# Shaping a minibinder for an HxlR family regulator

The target is an HxlR family transcriptional regulator from Actinomycetes, possibly a single domain of it. Its site is built mostly from helices, with adjoining loops, and mixes hydrophobic and charged side chains.

Target sequence: MSPVLPLPVTLADRASCAATDILRRVGEKWSVLILALLADRAYGFNELDRTVHGLSRRILTRTLRALESDGLVSRRETPERVEYALTDLGRSLLPLIIAIGEWAVEHASEISAAR

Starting binder, 94 residues: HSEEETESILEEYIDFQFGMTMAAWMLLKKVMNGESSEAVKEAVKALASLWAEMTEEVYDYLAENDPELAEAFAEFLEEEEEEEEEEEEEEEEQ

The predicted pose of the binder on its target:
Amino acid sequence: MSPVLPLPVTLADRASCAATDILRRVGEKWSVLILALLADRAYGFNELDRTVHGLSRRILTRTLRALESDGLVSRRETPERVEYALTDLGRSLLPLIIAIGEWAVEHASEISAAR
Amino acid sequence: HSEEETESILEEYIDFQFGMTMAAWMLLKKVMNGESSEAVKEAVKALASLWAEMTEEVYDYLAENDPELAEAFAEFLEEEEEEEEEEEEEEEEQ
Repeated sequence: MSPVLPLPVTLADRASCAATDILRRVGEKWSVLILALLADRAYGFNELDRTVHGLSRRILTRTLRALESDGLVSRRETPERVEYALTDLGRSLLPLIIAIGEWAVEHASEISAAR
Repeated sequence: HSEEETESILEEYIDFQFGMTMAAWMLLKKVMNGESSEAVKEAVKALASLWAEMTEEVYDYLAENDPELAEAFAEFLEEEEEEEEEEEEEEEEQ
């Protein structure tokens, strides 16, 4: 894609794409499940892998990297292991995720009928 | 084995994926309300198991009835037949 034709493709447009990526996380089941685990406490990679047993390690790694790149999760070292934890930004997103879920549950019959 | 059956199976899988996302949202609410660490882990394990079972059932159906689509389905899930085990996170854990 040409970066600049008559339409401005700027850093602002790229920041809008980054915001779109964060919104995508809200709809991704693995991202949300990992956030739910991390809302409880920090986890090591092997702990996460055992907990989300049906997810391949490659996909788990990719999901964690995406959440870290979005600023929602941090990776840190302790004397015992590498841990993943919510950042302040990630924790601030959780009430919004819940609100969307609550809205969907409240309107579930209308949503099912539209299908 | 018709095109309509395959479309129906894939639609059911997509519906299942949305159901999983809603379940994930509801679990997040329970965590924020103080649900126990053990109950949270068990719920996540149960959801992951259900996803794996449904995904395998869909893949098995496609592999038997439309192998090209089965391969595309696997690529859509962004899974590879081989696992990459070489990254630092696995080597740094106790």

Nothing here is measured in a lab: every structure and every outcome is computed. Each mutant is made from, and compared with, the best design so far, called the reference. Residues belong to the binder unless marked as the target's.

## Mutant 1

Q: Would Phe18Leu, Glu88Gln and Glu89Lys hurt predicted binding?

A: No, they likely have no real effect, and the reference stays. Neither position 18 in helix 1 nor loop positions 88 and 89 make lasting contact with the target, before or after.

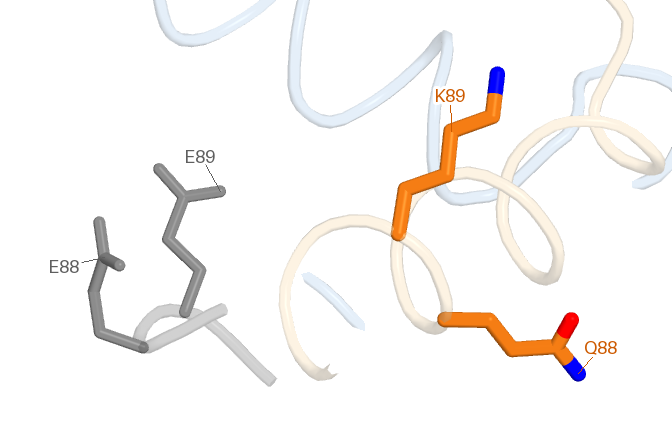
Glu88Gln and Glu89Lys, with the old binder laid onto the new pose, old side chains gray and new ones orange; target residues, blue in other close-ups, are too distant to draw. Dashes in these pictures mark polar contacts in a single prediction; the discussion ignores those that don't recur across predictions.

## Mutant 2

Q: Is the Ala24Ser, Leu77Asn mutant predicted to outperform the reference?

A: Yes, and it becomes the reference. In helix 1, Ala24 rests against target Val32 and Leu33, while the slightly larger, polar serine keeps only the Val32 contact. Position 77 in helix 3 goes from grazing target Ile59 to grazing target Lys29.

The binder also shifts. Met22 gains target Gly101, Ala48 gains target His53 and Trp51 gains target Leu33, while Met20 leaves target Lys29 and Thr21 loses its hydrogen bond to target Gly27. This reseating may explain the gain, but neither change can be credited alone.

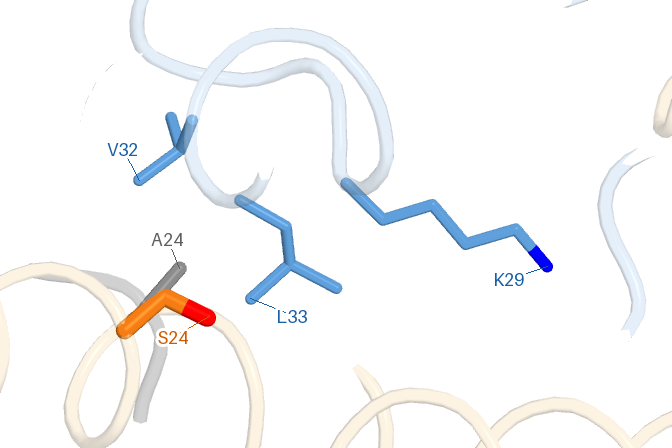
Ala24Ser beside target Lys29, Val32 and Leu33.

## Mutant 3

Q: Do Val31Phe and Asn77Glu raise predicted binding?

A: They don't; they lower it sharply and are discarded. Val31 in helix 1 sits against target Ala39 and Asp40, and Asn77 brushes target Lys29. The mutant cannot be placed reliably, so crowding by the larger phenyl ring is only a guess.

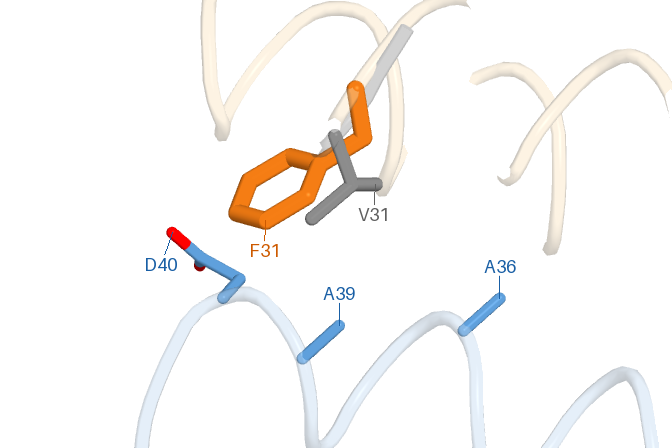
Val31Phe with target Ala36, Ala39 and Asp40.

## Mutant 4

Q: Is the Glu78Asp, Glu88Asp mutant expected to bind less well than the reference?

A: No, about as well, so the reference stands. Both loop side chains shorten but keep their charge. Position 78 retains its salt bridge to target Arg62, whereas position 88 loses its bridge to target Arg65, which suggests that this pairing contributes little.

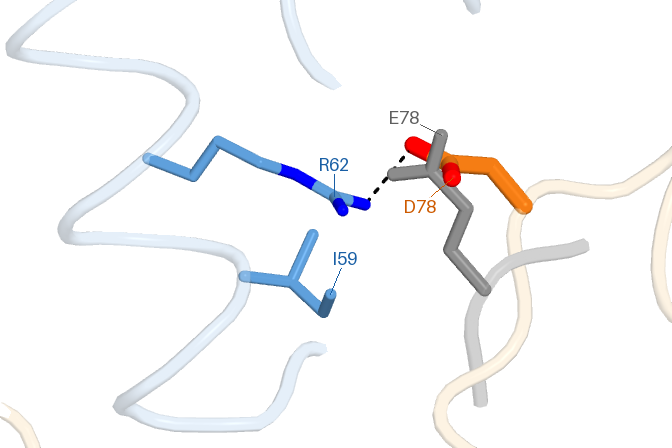
Glu78Asp near target Ile59 and Arg62.

## Mutant 5

Q: Does the Val40Asp, Lys45Glu mutant retain less predicted affinity than the reference?

A: Yes, far less, and it is dropped. In helix 2, Val40 lightly touches target Ala36, Leu37 and Asp40, while Lys45 leans on target Thr51. The mutant has no dependable modelled position. A new carboxylate near the target's Asp40 could be repelled, though the changes are not tested separately.

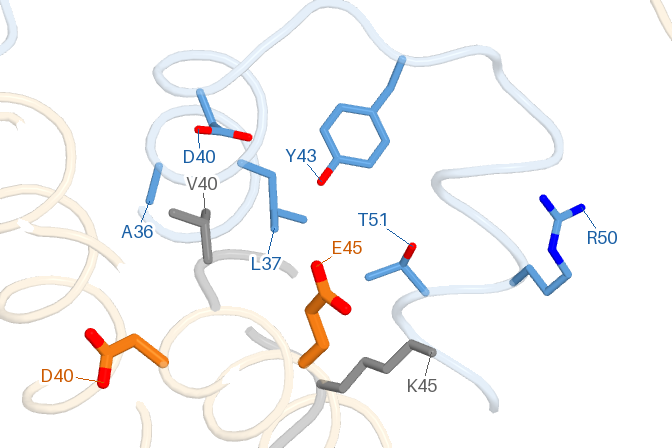
Lys45Glu and Val40Asp with target Leu37, Asp40, Tyr43, Arg50 and Thr51.

## Mutant 6

Q: Would Met22Arg, Val31Asn and Glu87Lys hurt how the binder sticks?

A: Yes, they are predicted to hurt badly, and none is kept. Met22 in helix 1 covers target Gly101, Ala104 and Val105; arginine reaches only the last. Asn31 keeps valine's partners and adds a hydrogen bond to the backbone of target Ala36, while position 87 stays out of contact. Stripping water from the new polar groups plausibly costs more than that bond repays.

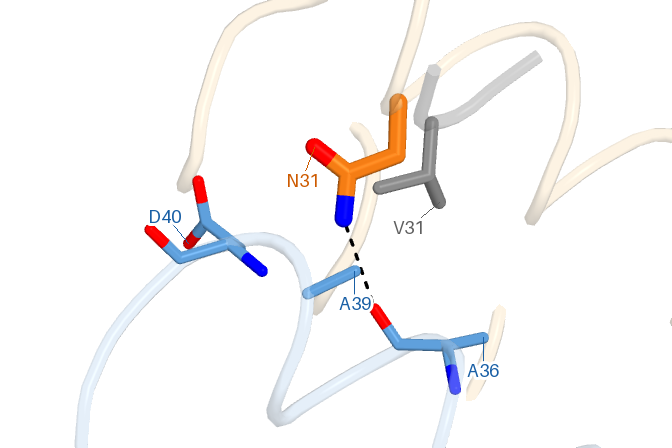
Val31Asn with target Ala36, Ala39 and Asp40.

## Mutant 7

Q: Is the Glu85Leu, Glu92Asn mutant predicted to outperform the reference?

A: No, it is on par, and the reference remains. Leu85 makes a new contact with target Arg58, position 92 gives up a faint one with target Asn46, and Trp51 leaves target Leu33. These differences may be minor or may cancel.

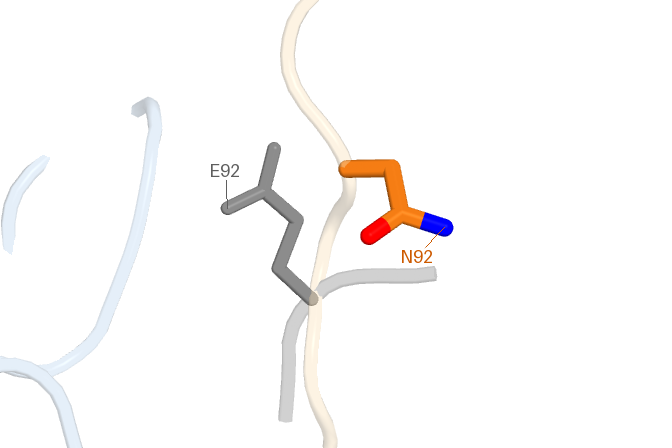
Glu92Asn, with the old binder laid onto the new pose and no target residue near enough to draw.

## Mutant 8

Q: Do Lys29Met and Glu83Leu raise predicted binding?

A: They don't; they lower it and are set aside. Lys29 in helix 1 lies against target Ile98 and forms a salt bridge with target Glu102. Methionine touches both but has no charge to pair. Position 83 makes no steady contact either way, so the lost bridge is the likelier cause, although Met22 and Trp51 also lose some packing.

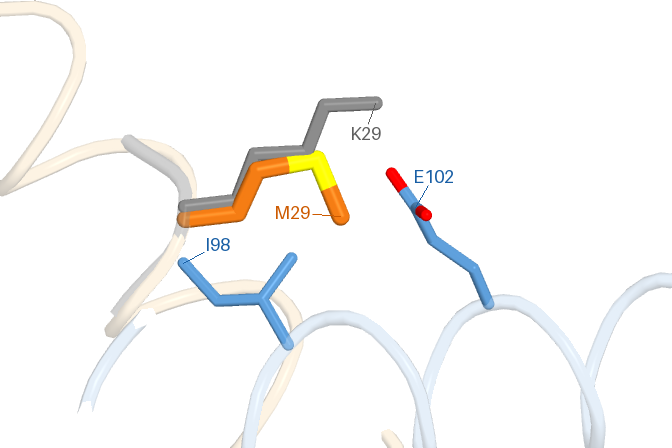
Lys29Met beside target Ile98 and Glu102.

## Mutant 9

Q: Is the Ser24Phe, Val40Thr, Glu88Tyr mutant expected to bind less well than the reference?

A: Yes, much less well, so the reference holds. Beforehand, Ser24 meets target Val32, Val40 skims the same target helix, and Glu88 pairs with target Arg65. No trustworthy complex emerges afterwards. Since mutant 4 loses that pairing harmlessly, a bulky ring at position 24 is a more plausible culprit.

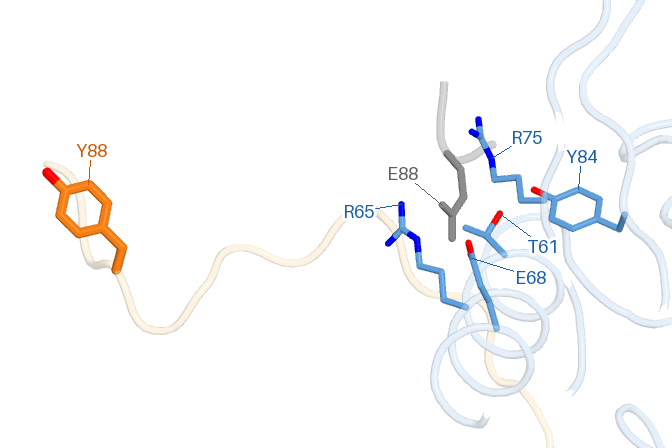
Glu88Tyr, laid onto the earlier design's pose, with target Thr61, Arg65, Glu68, Arg75 and Tyr84.

## Mutant 10

Q: Does the Ser24Asp, Glu88Ala mutant retain less predicted affinity than the reference?

A: Yes, far less, and it is discarded. Its placement is too uncertain to reveal contacts. Alanine cannot form a salt bridge with target Arg65, but that bridge already appears dispensable. Suspicion falls on Asp24, which would press a charge against the target's hydrophobic Val32.

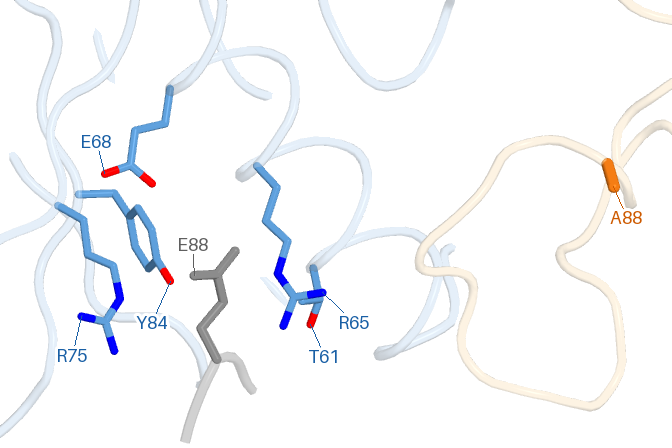
Glu88Ala, laid onto the earlier design's pose, with target Thr61, Arg65, Glu68, Arg75 and Tyr84.

## Mutant 11

Q: Would Thr21Gln, Lys45Ala and Ala48Ser hurt how the binder sticks?

A: No, they are predicted to help, and this mutant becomes the reference. Thr21 in helix 1 only grazes target Val26 and Gly27, whereas the longer glutamine hydrogen-bonds to that glycine's backbone. In helix 2, position 45 trades target Thr51 for target His53. Ser48 keeps alanine's contacts with target Val52 and His53 and adds a hydrogen bond to the histidine's backbone; the unchanged Ser49 now bonds to that histidine too.

Loops often leave backbone groups free for such polar partners, which may explain the gain. No change is isolated.

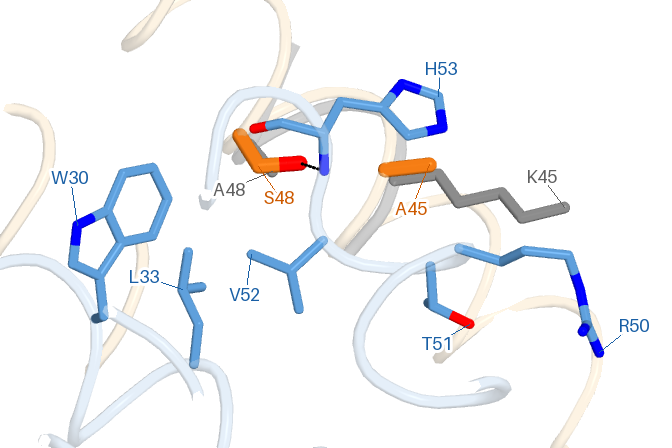
Ala48Ser and Lys45Ala with target Trp30, Leu33, Thr51, Val52 and His53.

## Mutant 12

Q: Is the Leu28Met, Lys29Ile, Gln94Tyr mutant predicted to outperform the reference?

A: No, it underperforms and is dropped. Met28 in helix 1 keeps leucine's contacts with target Ala36, Leu94, Ile97 and Ile98 and adds target Leu35. The binder's position 94 stays free of the target. Ile29 still meets target Ile98 but loses target Glu102, so, as in mutant 8, the missing salt bridge is a reasonable suspect.

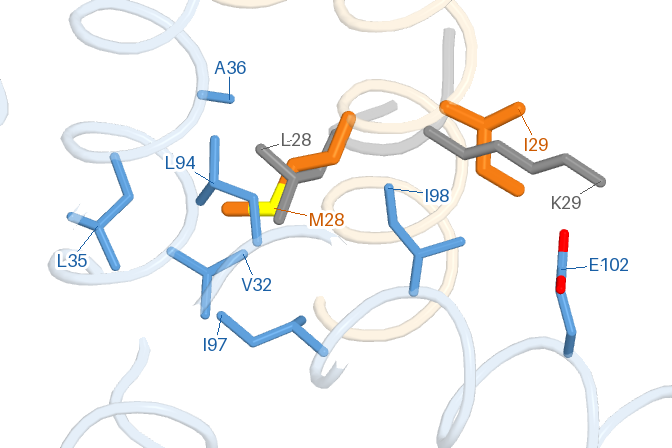
Leu28Met and Lys29Ile with target Leu35, Ala36, Leu94, Ile97, Ile98 and Glu102.

## Mutant 13

Q: Do Met20Phe and Met32Arg raise predicted binding?

A: They don't; they lower it, and neither is kept. In helix 1, Phe20 reaches target Lys29 and Leu33, where methionine has no stable contact. Position 32 moves from target Leu94 and Ile98 to target Pro95 and Ile98, bringing charge onto a nonpolar patch. That mismatch, or the contacts lost by Met22, Ala45 and Leu47, may outweigh the ring's new packing.

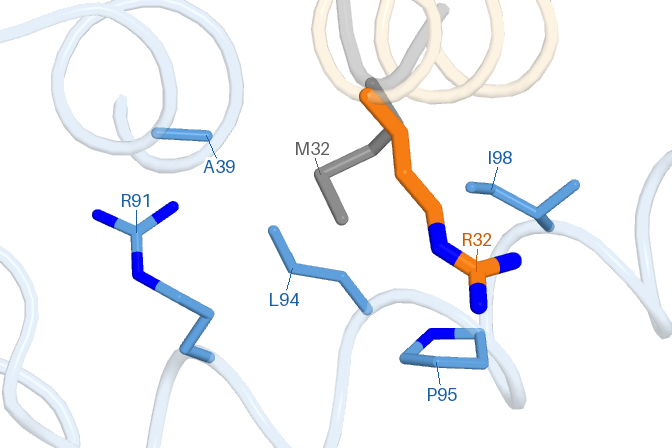
Met32Arg with target Ala39, Arg91, Leu94, Pro95 and Ile98.

## Mutant 14

Q: Is the Leu27Arg, Glu35Leu, Glu91Leu mutant expected to bind less well than the reference?

A: Yes, much less well, and the reference stays. Leu27 in helix 1 rests on target Ala36, a contact arginine abandons. Loop position 35 skims target Asp40 either way. Glu91 hydrogen-bonds to target Asn46, while leucine merely brushes target Arg75. Losing both the hydrophobic contact and the hydrogen bond may contribute, but their shares are unknown.

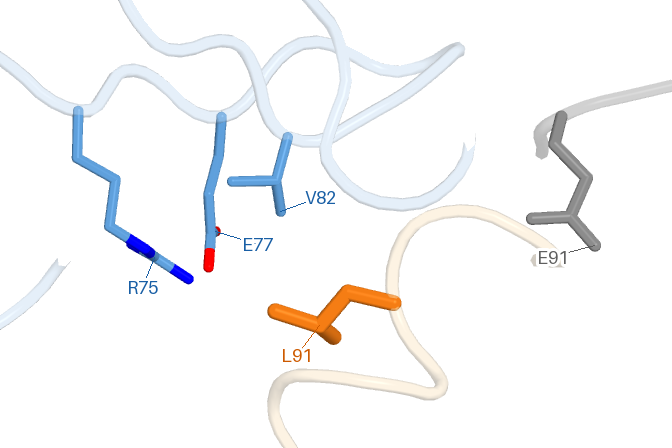
Glu91Leu, with the old binder laid onto the new pose, near target Arg75, Glu77 and Val82.

## Mutant 15

Q: Does the Trp25Met, Val40Thr, Glu78Gly mutant retain less predicted affinity than the reference?

A: No, it holds more and becomes the reference. Trp25 in helix 1 spans target Val26, Val32, Ile97, Ile100 and Gly101 and hydrogen-bonds to the backbone of target Val26; methionine keeps only target Ile97. Thr40 meets target Leu37, as valine does. Glu78 grazes target Ile59 and Arg62, whereas Gly78 hydrogen-bonds to that arginine through its own backbone.

The contacts do not readily explain the gain. A smaller residue at 25 or a more flexible loop might let the binder settle more comfortably.

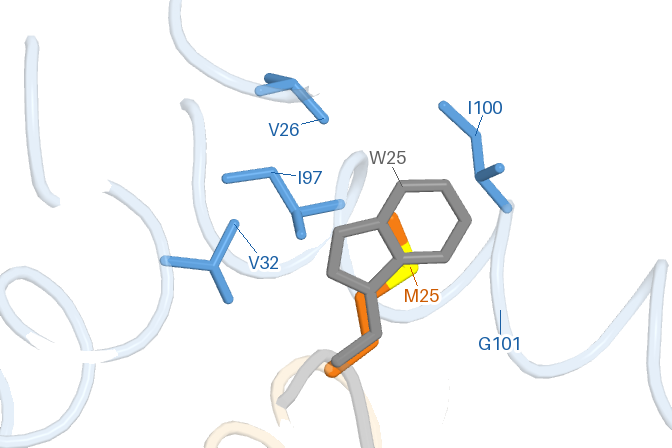
Trp25Met with target Val26, Val32, Ile97, Ile100 and Gly101.

## Mutant 16

Q: Would Met22Phe, Leu28His and Glu92Gln hurt how the binder sticks?

A: Yes, they are predicted to hurt greatly and are discarded. Phe22 keeps target Gly101 and Val105 but loses target Ala104. His28 hydrogen-bonds to the backbone of target Val32 but leaves target Leu94. Position 92 exchanges target Glu80 for target Phe45 and Arg75. A plausible cost is burying polar histidine among the target's Leu35, Ile97 and Ile98.

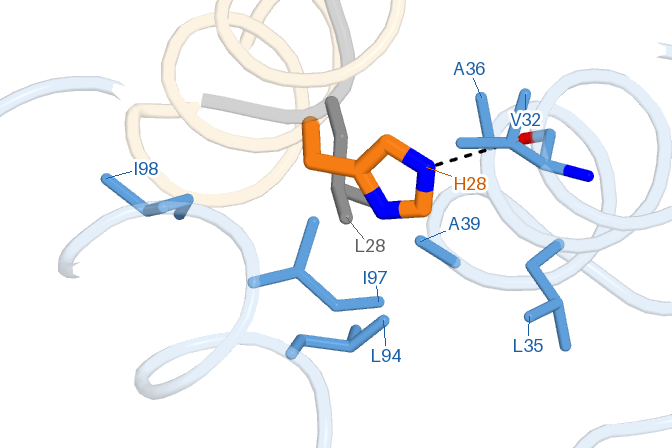
Leu28His with target Val32, Leu35, Ala36, Leu94, Ile97 and Ile98.

## Mutant 17

Q: Is the Met32Arg, Leu50Pro, Phe76Glu mutant predicted to outperform the reference?

A: No, it underperforms and is set aside. Arg32 keeps methionine's contacts with target Leu94 and Ile98 and adds target Pro95, again putting charge on a nonpolar surface. Positions 50 and 76 have no steady target contact before or after, but proline could distort helix 2 and glutamate could disturb the packing of helix 3.

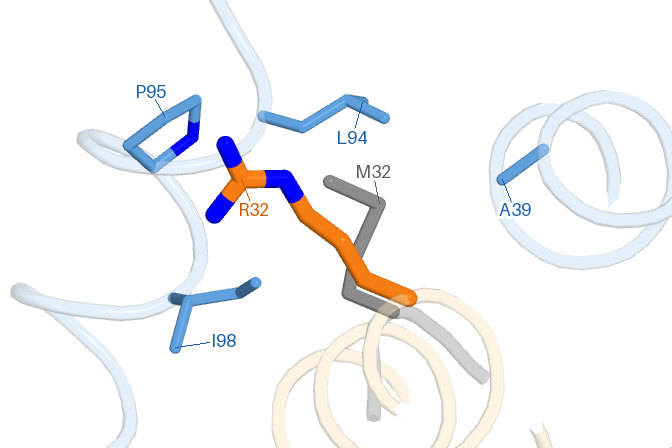
Met32Arg with target Ala39, Leu94, Pro95 and Ile98.

## Mutant 18

Q: Do Met22Ile, Ser48Ala and Ser49Gly raise predicted binding?

A: They don't; it is about flat, and the reference stands. Ile22 only skims target Gly101, Ala104 and Val105, which methionine covers. Ala48 still meets target Val52 and His53, but the serines' hydrogen bonds to that histidine disappear. Those bonds may therefore matter less than mutant 11 suggests.

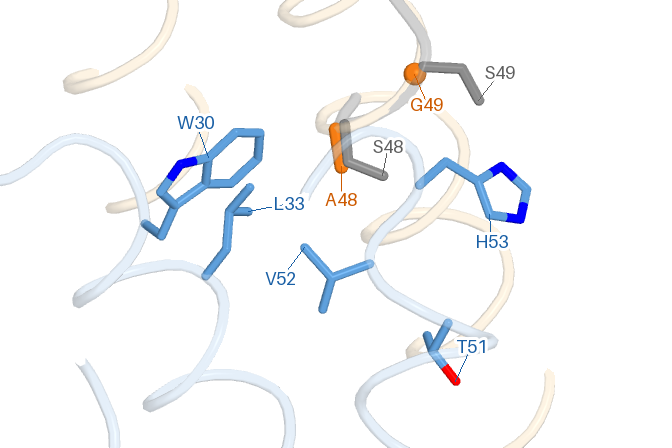
Ser48Ala and Ser49Gly with target Trp30, Leu33, Thr51, Val52 and His53.

## The best design

Mutant 15 is the best overall, with a confidently modelled interface and far better predicted binding than the start. It carries Ala24Ser and Leu77Asn from mutant 2; Thr21Gln, Lys45Ala and Ala48Ser from mutant 11; and its own Trp25Met, Val40Thr and Glu78Gly.

Final sequence: HSEEETESILEEYIDFQFGMQMASMMLLKKVMNGESSEATKEAVAALSSLWAEMTEEVYDYLAENDPELAEAFAEFNGEEEEEEEEEEEEEEEQ

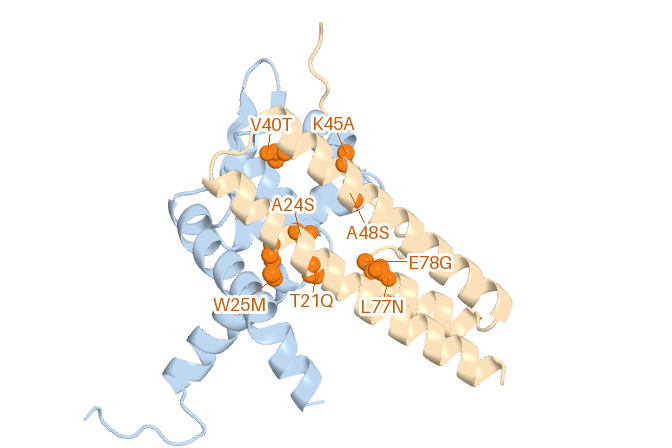
The final complex, with the target pale blue, the binder pale orange and side chains that differ from the start as orange spheres.

## What this target wants

Because the changes come in groups, preferences at single positions are inferences. The predictions favor a largely hydrophobic face on helix 1: Leu28 and Met32 against target Leu94 and Ile98, Met25 against target Ile97, Val31 by target Ala39, and methionine or isoleucine at 22 near target Val105. Around that face they favor a small, uncharged Ser24 by target Val32, a positive Lys29 opposite target Glu102, and Gln21 reaching the backbone of target Gly27 and Glu28.

On helix 2, Val44 and Leu47 cover target Leu37 and Leu33, respectively. The predictions favor neutral valine or threonine at 40 and small residues at 45 and 48 near target His53. The acidic tail tolerates many changes.

Designs fare worse with bulk or charge at 24, phenylalanine or asparagine at 31, histidine at 28, arginine at 22, 27 or 32, acids at 40 and 45, or an uncharged residue at 29. Extra contacts alone do not ensure a gain: the predictions appear to favor side chains whose size and polarity match the surface they meet.